# Shaping a nanobody against a PadR-family protein

The target was the transcription regulator PadR N-terminal domain-containing protein from Candidatus Bathyarchaeota archaeon.

Target sequence: MPRKQGSIGKTKLMMLAIIYYLEKRRGEKPYGYAIWQILKKVFKSYLKPMDVRNIYRHLRDLTNMEYIKKVEVETVKGAPDRQLYALTDKGKKFTEDECKNHLELLEKSGNS

Starting nanobody, numbered sequentially along the chain: EVQLVESGGGLVQAGGSLRLSCVASGIILSRYLMAWYRQPPGNERDWVATIYGDDTDYADSVKGRFTVSRDNAKNTLYLQMNSLEPEDTATYYCWDGQHDIWGQGTLVTVSS

Predicted structure:
Amino acid sequence: MPRKQGSIGKTKLMMLAIIYYLEKRRGEKPYGYAIWQILKKVFKSYLKPMDVRNIYRHLRDLTNMEYIKKVEVETVKGAPDRQLYALTDKGKKFTEDECKNHLELLEKSGNS
Amino acid sequence: EVQLVESGGGLVQAGGSLRLSCVASGIILSRYLMAWYRQPPGNERDWVATIYGDDTDYADSVKGRFTVSRDNAKNTLYLQMNSLEPEDTATYYCWDGQHDIWGQGTLVTVSS
Repeated sequence: MPRKQGSIGKTKLMMLAIIYYLEKRRGEKPYGYAIWQILKKVFKSYLKPMDVRNIYRHLRDLTNMEYIKKVEVETVKGAPDRQLYALTDKGKKFTEDECKNHLELLEKSGNS
Repeated sequence: EVQLVESGGGLVQAGGSLRLSCVASGIILSRYLMAWYRQPPGNERDWVATIYGDDTDYADSVKGRFTVSRDNAKNTLYLQMNSLEPEDTATYYCWDGQHDIWGQGTLVTVSS
């Protein structure tokens, strides 16, 4: 069944929670590969392998929905460029309201 | 235009080895998150391996048997598959995570 316009799928919710956690807990602006690694590490039991294949499409969608924004591109010698993301005010509020269980899982994984 | 072309598939006996290639055009492979996926007959595509810069990662089912690598001069991604099992039978796909582009796939059949 197609989702309603404006609805957020489970992978996008997890990604918002990851971005929120990294910003608030660790003072970082994450990039796609970092988000993908945490998605696989923390949320592995909640996702099928194909659920995580579209990470960059999800980032585009979340940007277009104005929950996140592109900030800077990090250039690292000998490594791929990193497009960094940050939550908007809209994204922060939405994540705080809708991702409490996801944030709890992330906090537990960070305390191990 | 971005294109990915897989090759190297075929019929191989259990315990054997096979090397798959993915030639990219329209992108510089080393700048992006690239991956191998596979689709067993009648099943969903499963993630196999990822390469991002010099960082590689593997699904548990193939770890220690498969190796992903890249030849930057040929703009080609490789998957070396050793100790093949009948359960490895699938169509193997190369994937560009940045543009969400897939190749057409190459069939690997592992006979017992």

All structures and binding outcomes described here were computed predictions, not measurements.

## CDR1 and CDR2 near the target's Pro80

Round 1 combined R31G and Y52R. The binder's Arg31, in CDR1, had only grazed the target's Pro80, while Tyr52, in CDR2, had rested against the target's Tyr31, Tyr33 and Pro80. These swaps yielded a looser predicted binder, so the starting design remained the parent, the best design so far. The variant could not be placed reliably on the target. A flexible, charged arginine was probably a poor substitute for a flat ring among other rings.

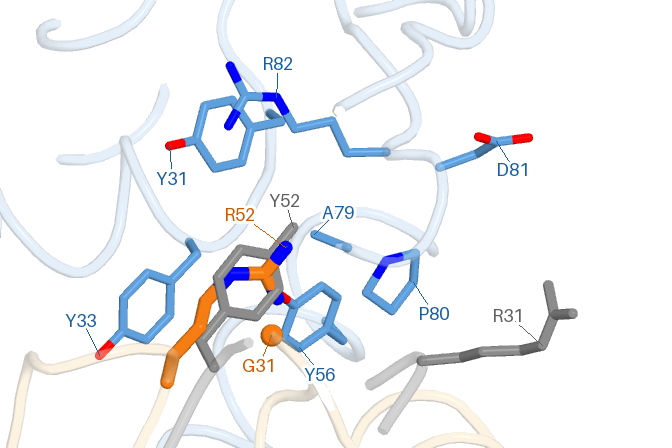
R31G and Y52R near the target's Tyr31, Tyr33 and Pro80, with old side chains gray, new ones orange and target residues blue. Each close-up shows one of several predicted models, with close polar atoms joined by dashes; only those that persist from model to model count as bonds in the text.

Round 2 made two CDR2 swaps, Y52N and D55N, replacing residues that had both leaned on the target's Tyr33. The variant's affinity was estimated to be lower than the parent's. Its binding position was uncertain. A small, polar asparagine likely covered less surface than the binder's Tyr52, although either swap could have been responsible.

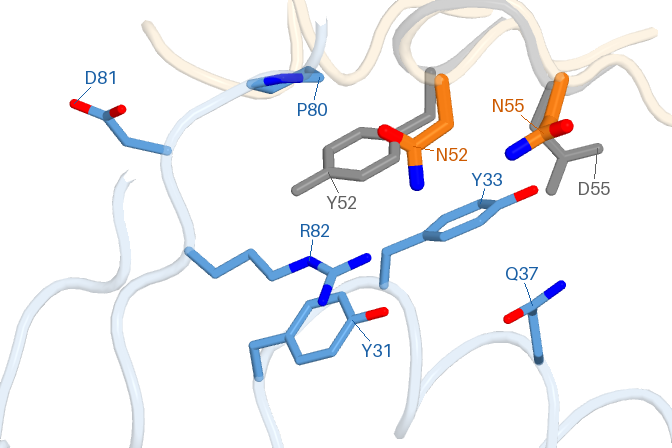
Y52N and D55N, laid onto the parent's pose, near the target's Tyr31, Tyr33 and Pro80.

## CDR3 and the target's Tyr56

Round 3 introduced G97A in CDR3, where the binder's glycine had made only glancing contact with the target's Tyr56. The predicted result was an improvement in binding, and the variant became the parent. Ala97 now sat against Tyr56, suggesting that its methyl group filled a small gap beside the ring. Elsewhere, the binder's Leu33 reached the target's Val52, and its Arg31 settled against the target's Asp81, with a hydrogen bond between their backbones.

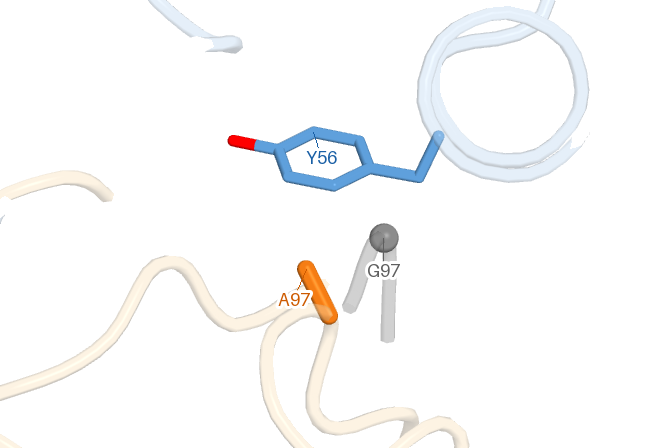
G97A beside the target's Tyr56.

## CDR1 and CDR2 around the target's Tyr33

Round 4 paired L33I with Y52T. The binder's Leu33, in CDR1, had touched the target's Tyr33, Val52 and Tyr56, and in this parent Tyr52 met the target's Tyr33 and Pro80. The pair yielded a far looser binder in the prediction and was dropped. No dependable complex emerged. Both new side chains branch close to the backbone and may have lacked the shape to reach those partners.

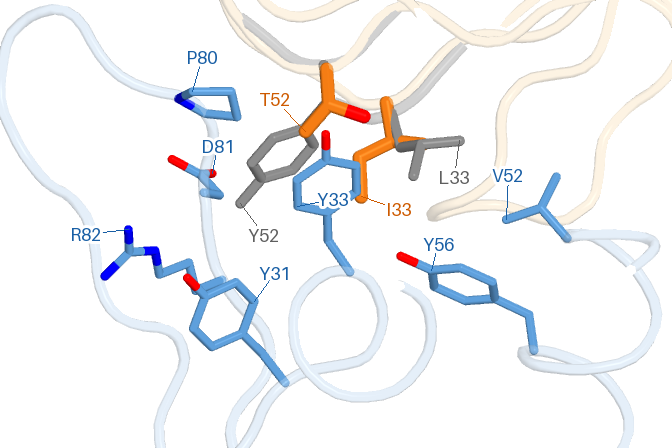
L33I and Y52T, laid onto the parent's pose, near the target's Tyr33, Val52, Tyr56 and Pro80.

Round 5 tried L33F and T50F. The binder's Leu33 had lain against the target's Tyr33, Val52 and Tyr56, and Thr50, in CDR2, against the target's Trp36. Affinity was estimated to be far below the parent's. There was no reliable structure to inspect, but two added phenyl rings may have overcrowded this patch.

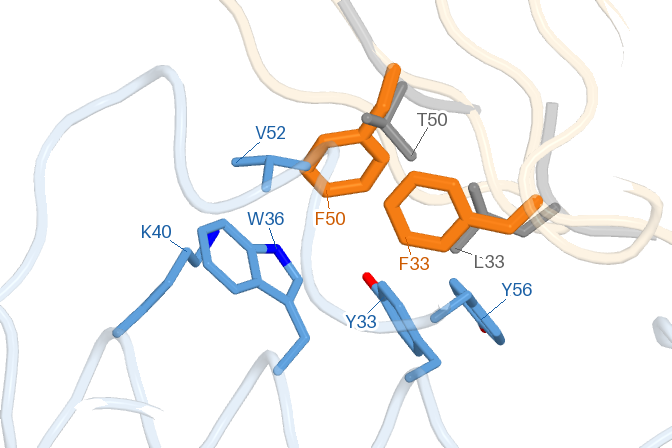
L33F and T50F near the target's Tyr33, Trp36, Val52 and Tyr56.

Round 6 made Y52L alone, removing the binder's ring from beside the target's Tyr33 and Pro80. The computed result was a large loss of binding. Although the variant had no settled position, the single swap was informative: leucine is hydrophobic, so this site apparently needed more than that, perhaps a broad aromatic face.

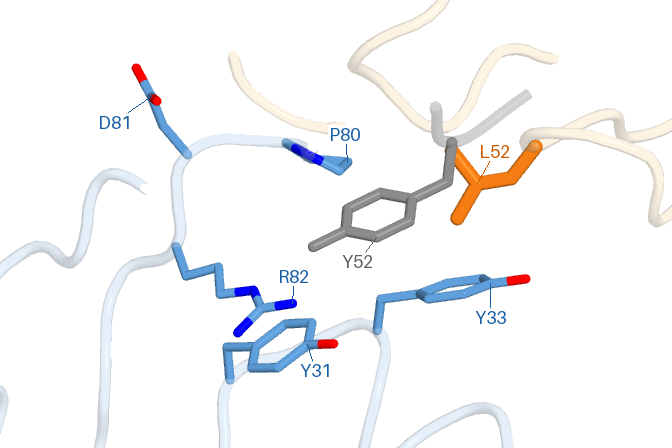
Y52L near the target's Tyr31, Tyr33 and Pro80.

Round 7 combined R31K and Y52T. The binder's Arg31 had held the target's Asp81 through close packing, a salt bridge and a backbone hydrogen bond, while Tyr52 had covered the target's Tyr33 and Pro80. The swaps yielded a much looser modelled binder, whose contacts could not be trusted. Since lysine kept the positive charge, the missing ring was the likelier cause.

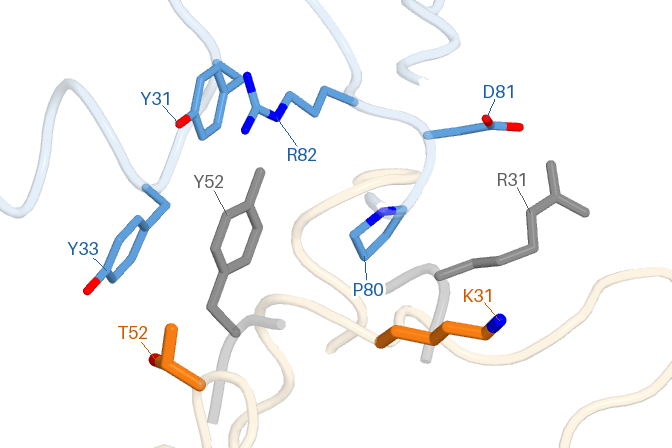
R31K and Y52T near the target's Tyr33, Pro80 and Asp81.

Round 8 tested G53N in CDR2, where the binder's glycine had just brushed the target's Pro80. The variant's affinity was estimated to be far lower than the parent's. No clear binding mode appeared, and so faint a contact did not explain the loss. Glycine may have allowed a tight turn or a close approach that a side chain hindered.

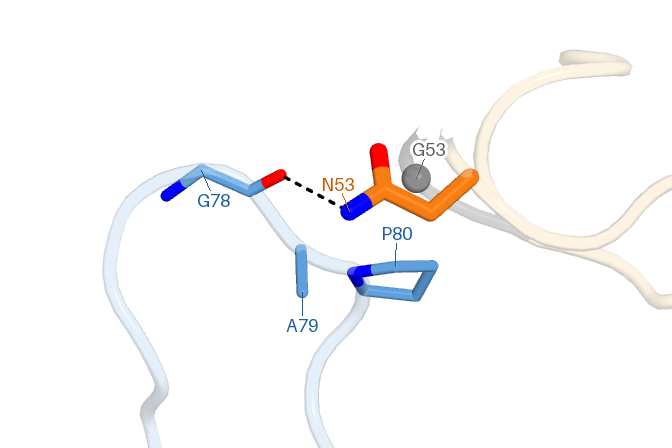
G53N near the target's Gly78, Ala79 and Pro80.

Round 9 made L33I and A35R in CDR1. The binder's Leu33 had engaged the target's Tyr33, Val52 and Tyr56, whereas Ala35 had no consistent partner on the target. The expected result was a large loss of binding, and the variant's placement was unresolved. Besides the reshaping of Leu33, a long, charged side chain may have been hard to accommodate where only a methyl group had been.

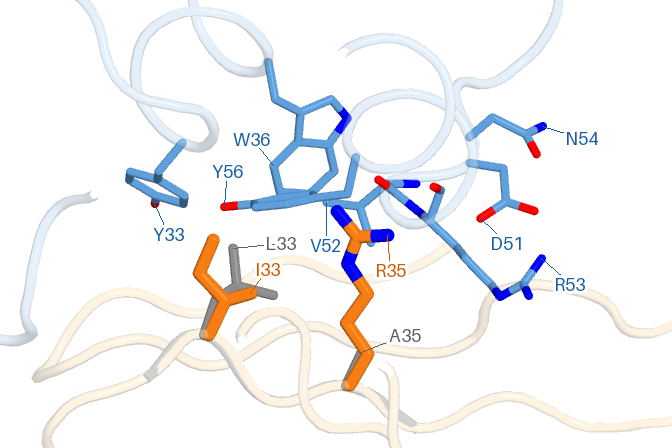
L33I and A35R, laid onto the parent's pose, near the target's Tyr33, Val52, Arg53 and Tyr56.

Round 10 joined L33I to D57A. Alongside Leu33 and its hydrophobic contacts, this altered the binder's Asp57, in CDR2, which had touched the target's Trp36 and formed a salt bridge with its Lys40. The swaps yielded a far looser predicted binder with no well-defined complex. Alanine could not keep the salt bridge, but its share of the loss could not be separated from that of L33I.

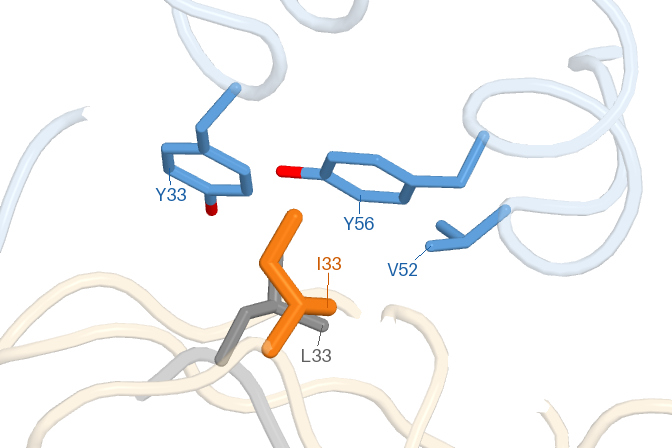
L33I near the target's Tyr33, Val52 and Tyr56.

Round 11 brought in L33M and G53P. The binder's Leu33 had nestled against the target's Tyr33, Val52 and Tyr56, and Gly53 had skimmed the target's Pro80. Estimated affinity fell far below the parent's, and the bound arrangement was unclear. Proline may have distorted CDR2 by restricting its backbone, and flexible methionine may have fitted less snugly than leucine.

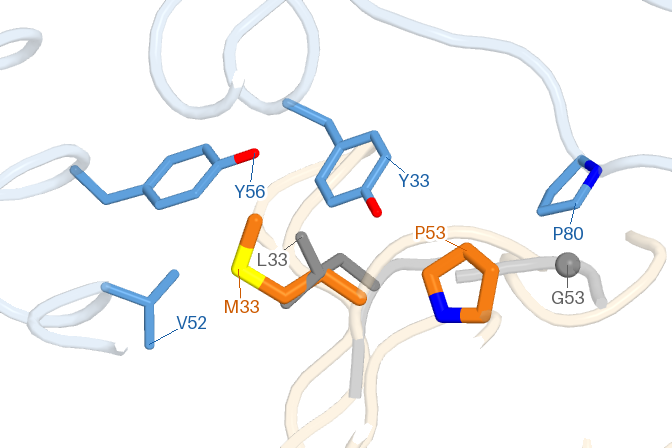
L33M and G53P near the target's Tyr33, Val52, Tyr56 and Pro80.

## The target's Tyr31, Tyr33 and Pro80 patch

Round 12 combined S30R and Y52P. The binder's Ser30, in CDR1, had scarcely reached the target's Pro80, while Tyr52 had lain against both that proline and the target's Tyr33. The predicted result was a large loss of binding. No trustworthy contacts were available, but removing the aromatic ring while constraining the backbone was a plausible cause.

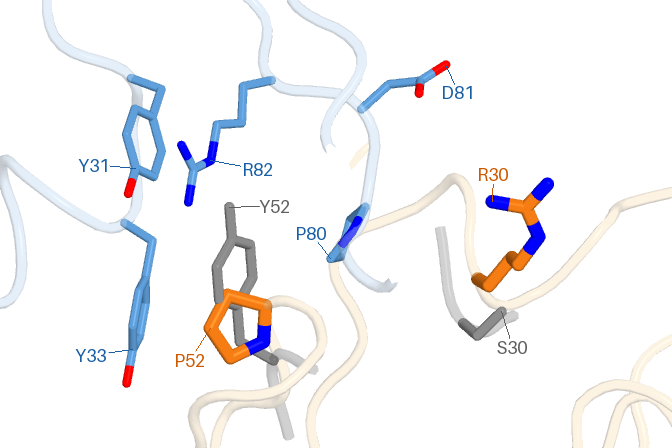
S30R and Y52P near the target's Tyr33, Pro80 and Asp81.

Round 13 applied Y52I alone to the binder's contact with the target's Tyr33 and Pro80. It yielded a far looser computed binder that could not be positioned with confidence. As with leucine, an aliphatic side chain seemed unable to stand in for the ring.

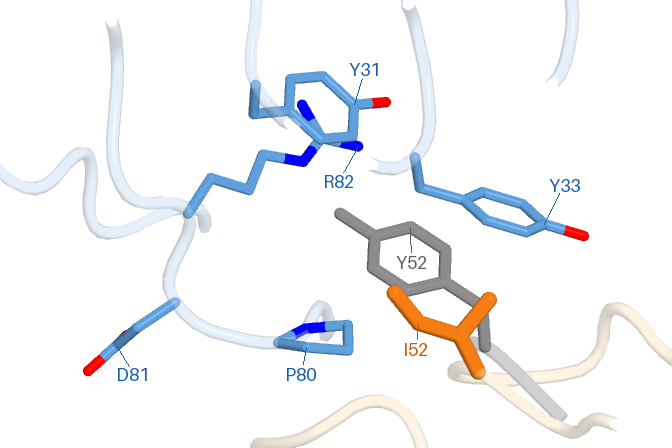
Y52I near the target's Tyr31, Tyr33 and Pro80.

Round 14 paired Y32H with Y52F. The binder's Tyr32, in CDR1, had lightly touched the target's Pro80 and Asp81, and Tyr52 had rested on the target's Tyr33 and Pro80. Affinity was estimated to be far higher than the parent's, and both swaps were carried forward.

Phe52 met the target's Tyr31, Tyr33 and Pro80, while His32 made no lasting contact. The binder's Asp57 exchanged packing against the target's Trp36 for a hydrogen bond to it. The binder's Thr50 lost contact with that tryptophan, and its Leu33 with the target's Val52. Keeping the ring without its hydroxyl may have suited this largely nonpolar patch, but His32 could have helped indirectly, and neither swap was tested alone.

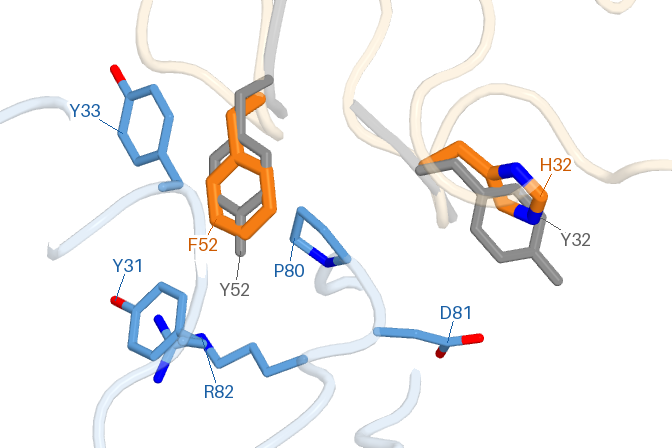
Y32H and Y52F near the target's Tyr31, Tyr33, Pro80 and Asp81.

## The surface around the target's Val52

Round 15 made F52R and W95N. The binder's Phe52 had contacted the target's Tyr31, Tyr33 and Pro80, and Trp95, in CDR3, had spanned the target's Val52, Arg53 and Tyr56. The modelled result was a large loss of binding, so the parent stayed. The variant found no convincing position, probably because two broad aromatic surfaces had given way to polar side chains at once.

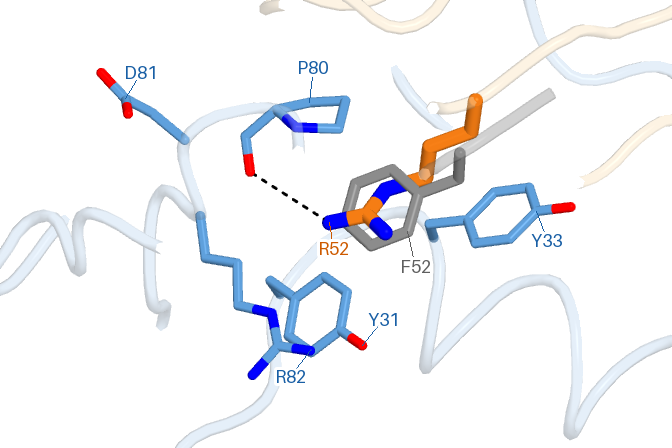
F52R near the target's Tyr31, Tyr33 and Pro80.

Round 16 combined M34I and T50L. The binder's Met34, in CDR1, had no regular contact with the target, and Thr50 in this parent touched the target's Tyr33. The swaps yielded a tighter predicted binder, and both were kept. Leu50 reached the target's Tyr33, Trp36 and Val52, while the binder's Trp95 gave up its contact with that valine. Leucine plausibly filled this hydrophobic space better than the smaller, polar threonine. Ile34 still had no steady partner on the target, though an indirect contribution remained possible.

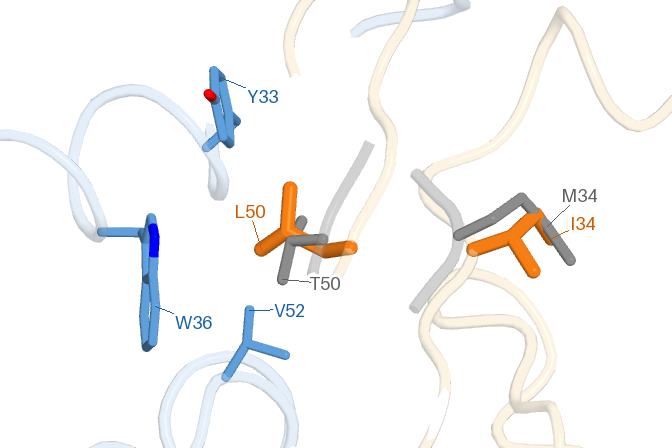
M34I and T50L, with the target's Tyr33, Trp36 and Val52.

## The whole interface

The best design carried Y32H, M34I, T50L, Y52F and G97A. It was predicted to bind far better than the starting nanobody, with a confidently modelled interface.

Final sequence: EVQLVESGGGLVQAGGSLRLSCVASGIILSRHLIAWYRQPPGNERDWVALIFGDDTDYADSVKGRFTVSRDNAKNTLYLQMNSLEPEDTATYYCWDAQHDIWGQGTLVTVSS

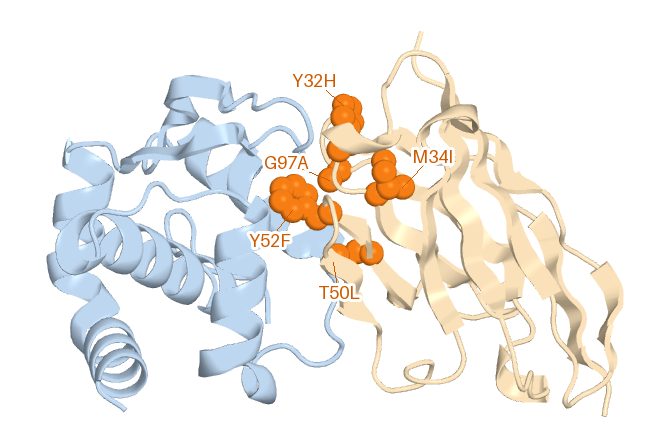
The final complex, with the target pale blue, the binder pale orange and the side chains that differ from the start as orange spheres.

The predictions favored a closely fitted hydrophobic centre. On the binder, that meant an aromatic ring at position 52 against the target's Tyr31, Tyr33 and Pro80, with phenylalanine in the best design. It also meant leucines at 33 and 50, together covering the target's Tyr33, Trp36, Val52 and Tyr56, and a small alanine at 97 against Tyr56. The binder's Trp47, Trp95 and Trp102 extended this surface.

Around the centre, the favored design matched charges. The binder's Arg31 paired with the target's Asp81, its Asp57 with the target's Lys40, and its Asp100 with the target's Arg53 and Arg60, although no round isolated the value of these salt bridges.

The clearest changes to avoid in the binder were a nonaromatic residue at 52 and the replacement of Gly53. Every variant that altered Leu33 also fared badly, as did those that added arginine at 35 or phenylalanine at 50, or removed Asp57 or Trp95, but each carried a second swap. Overall, the predictions favored keeping the aromatic contacts and adding modest nonpolar bulk beside them.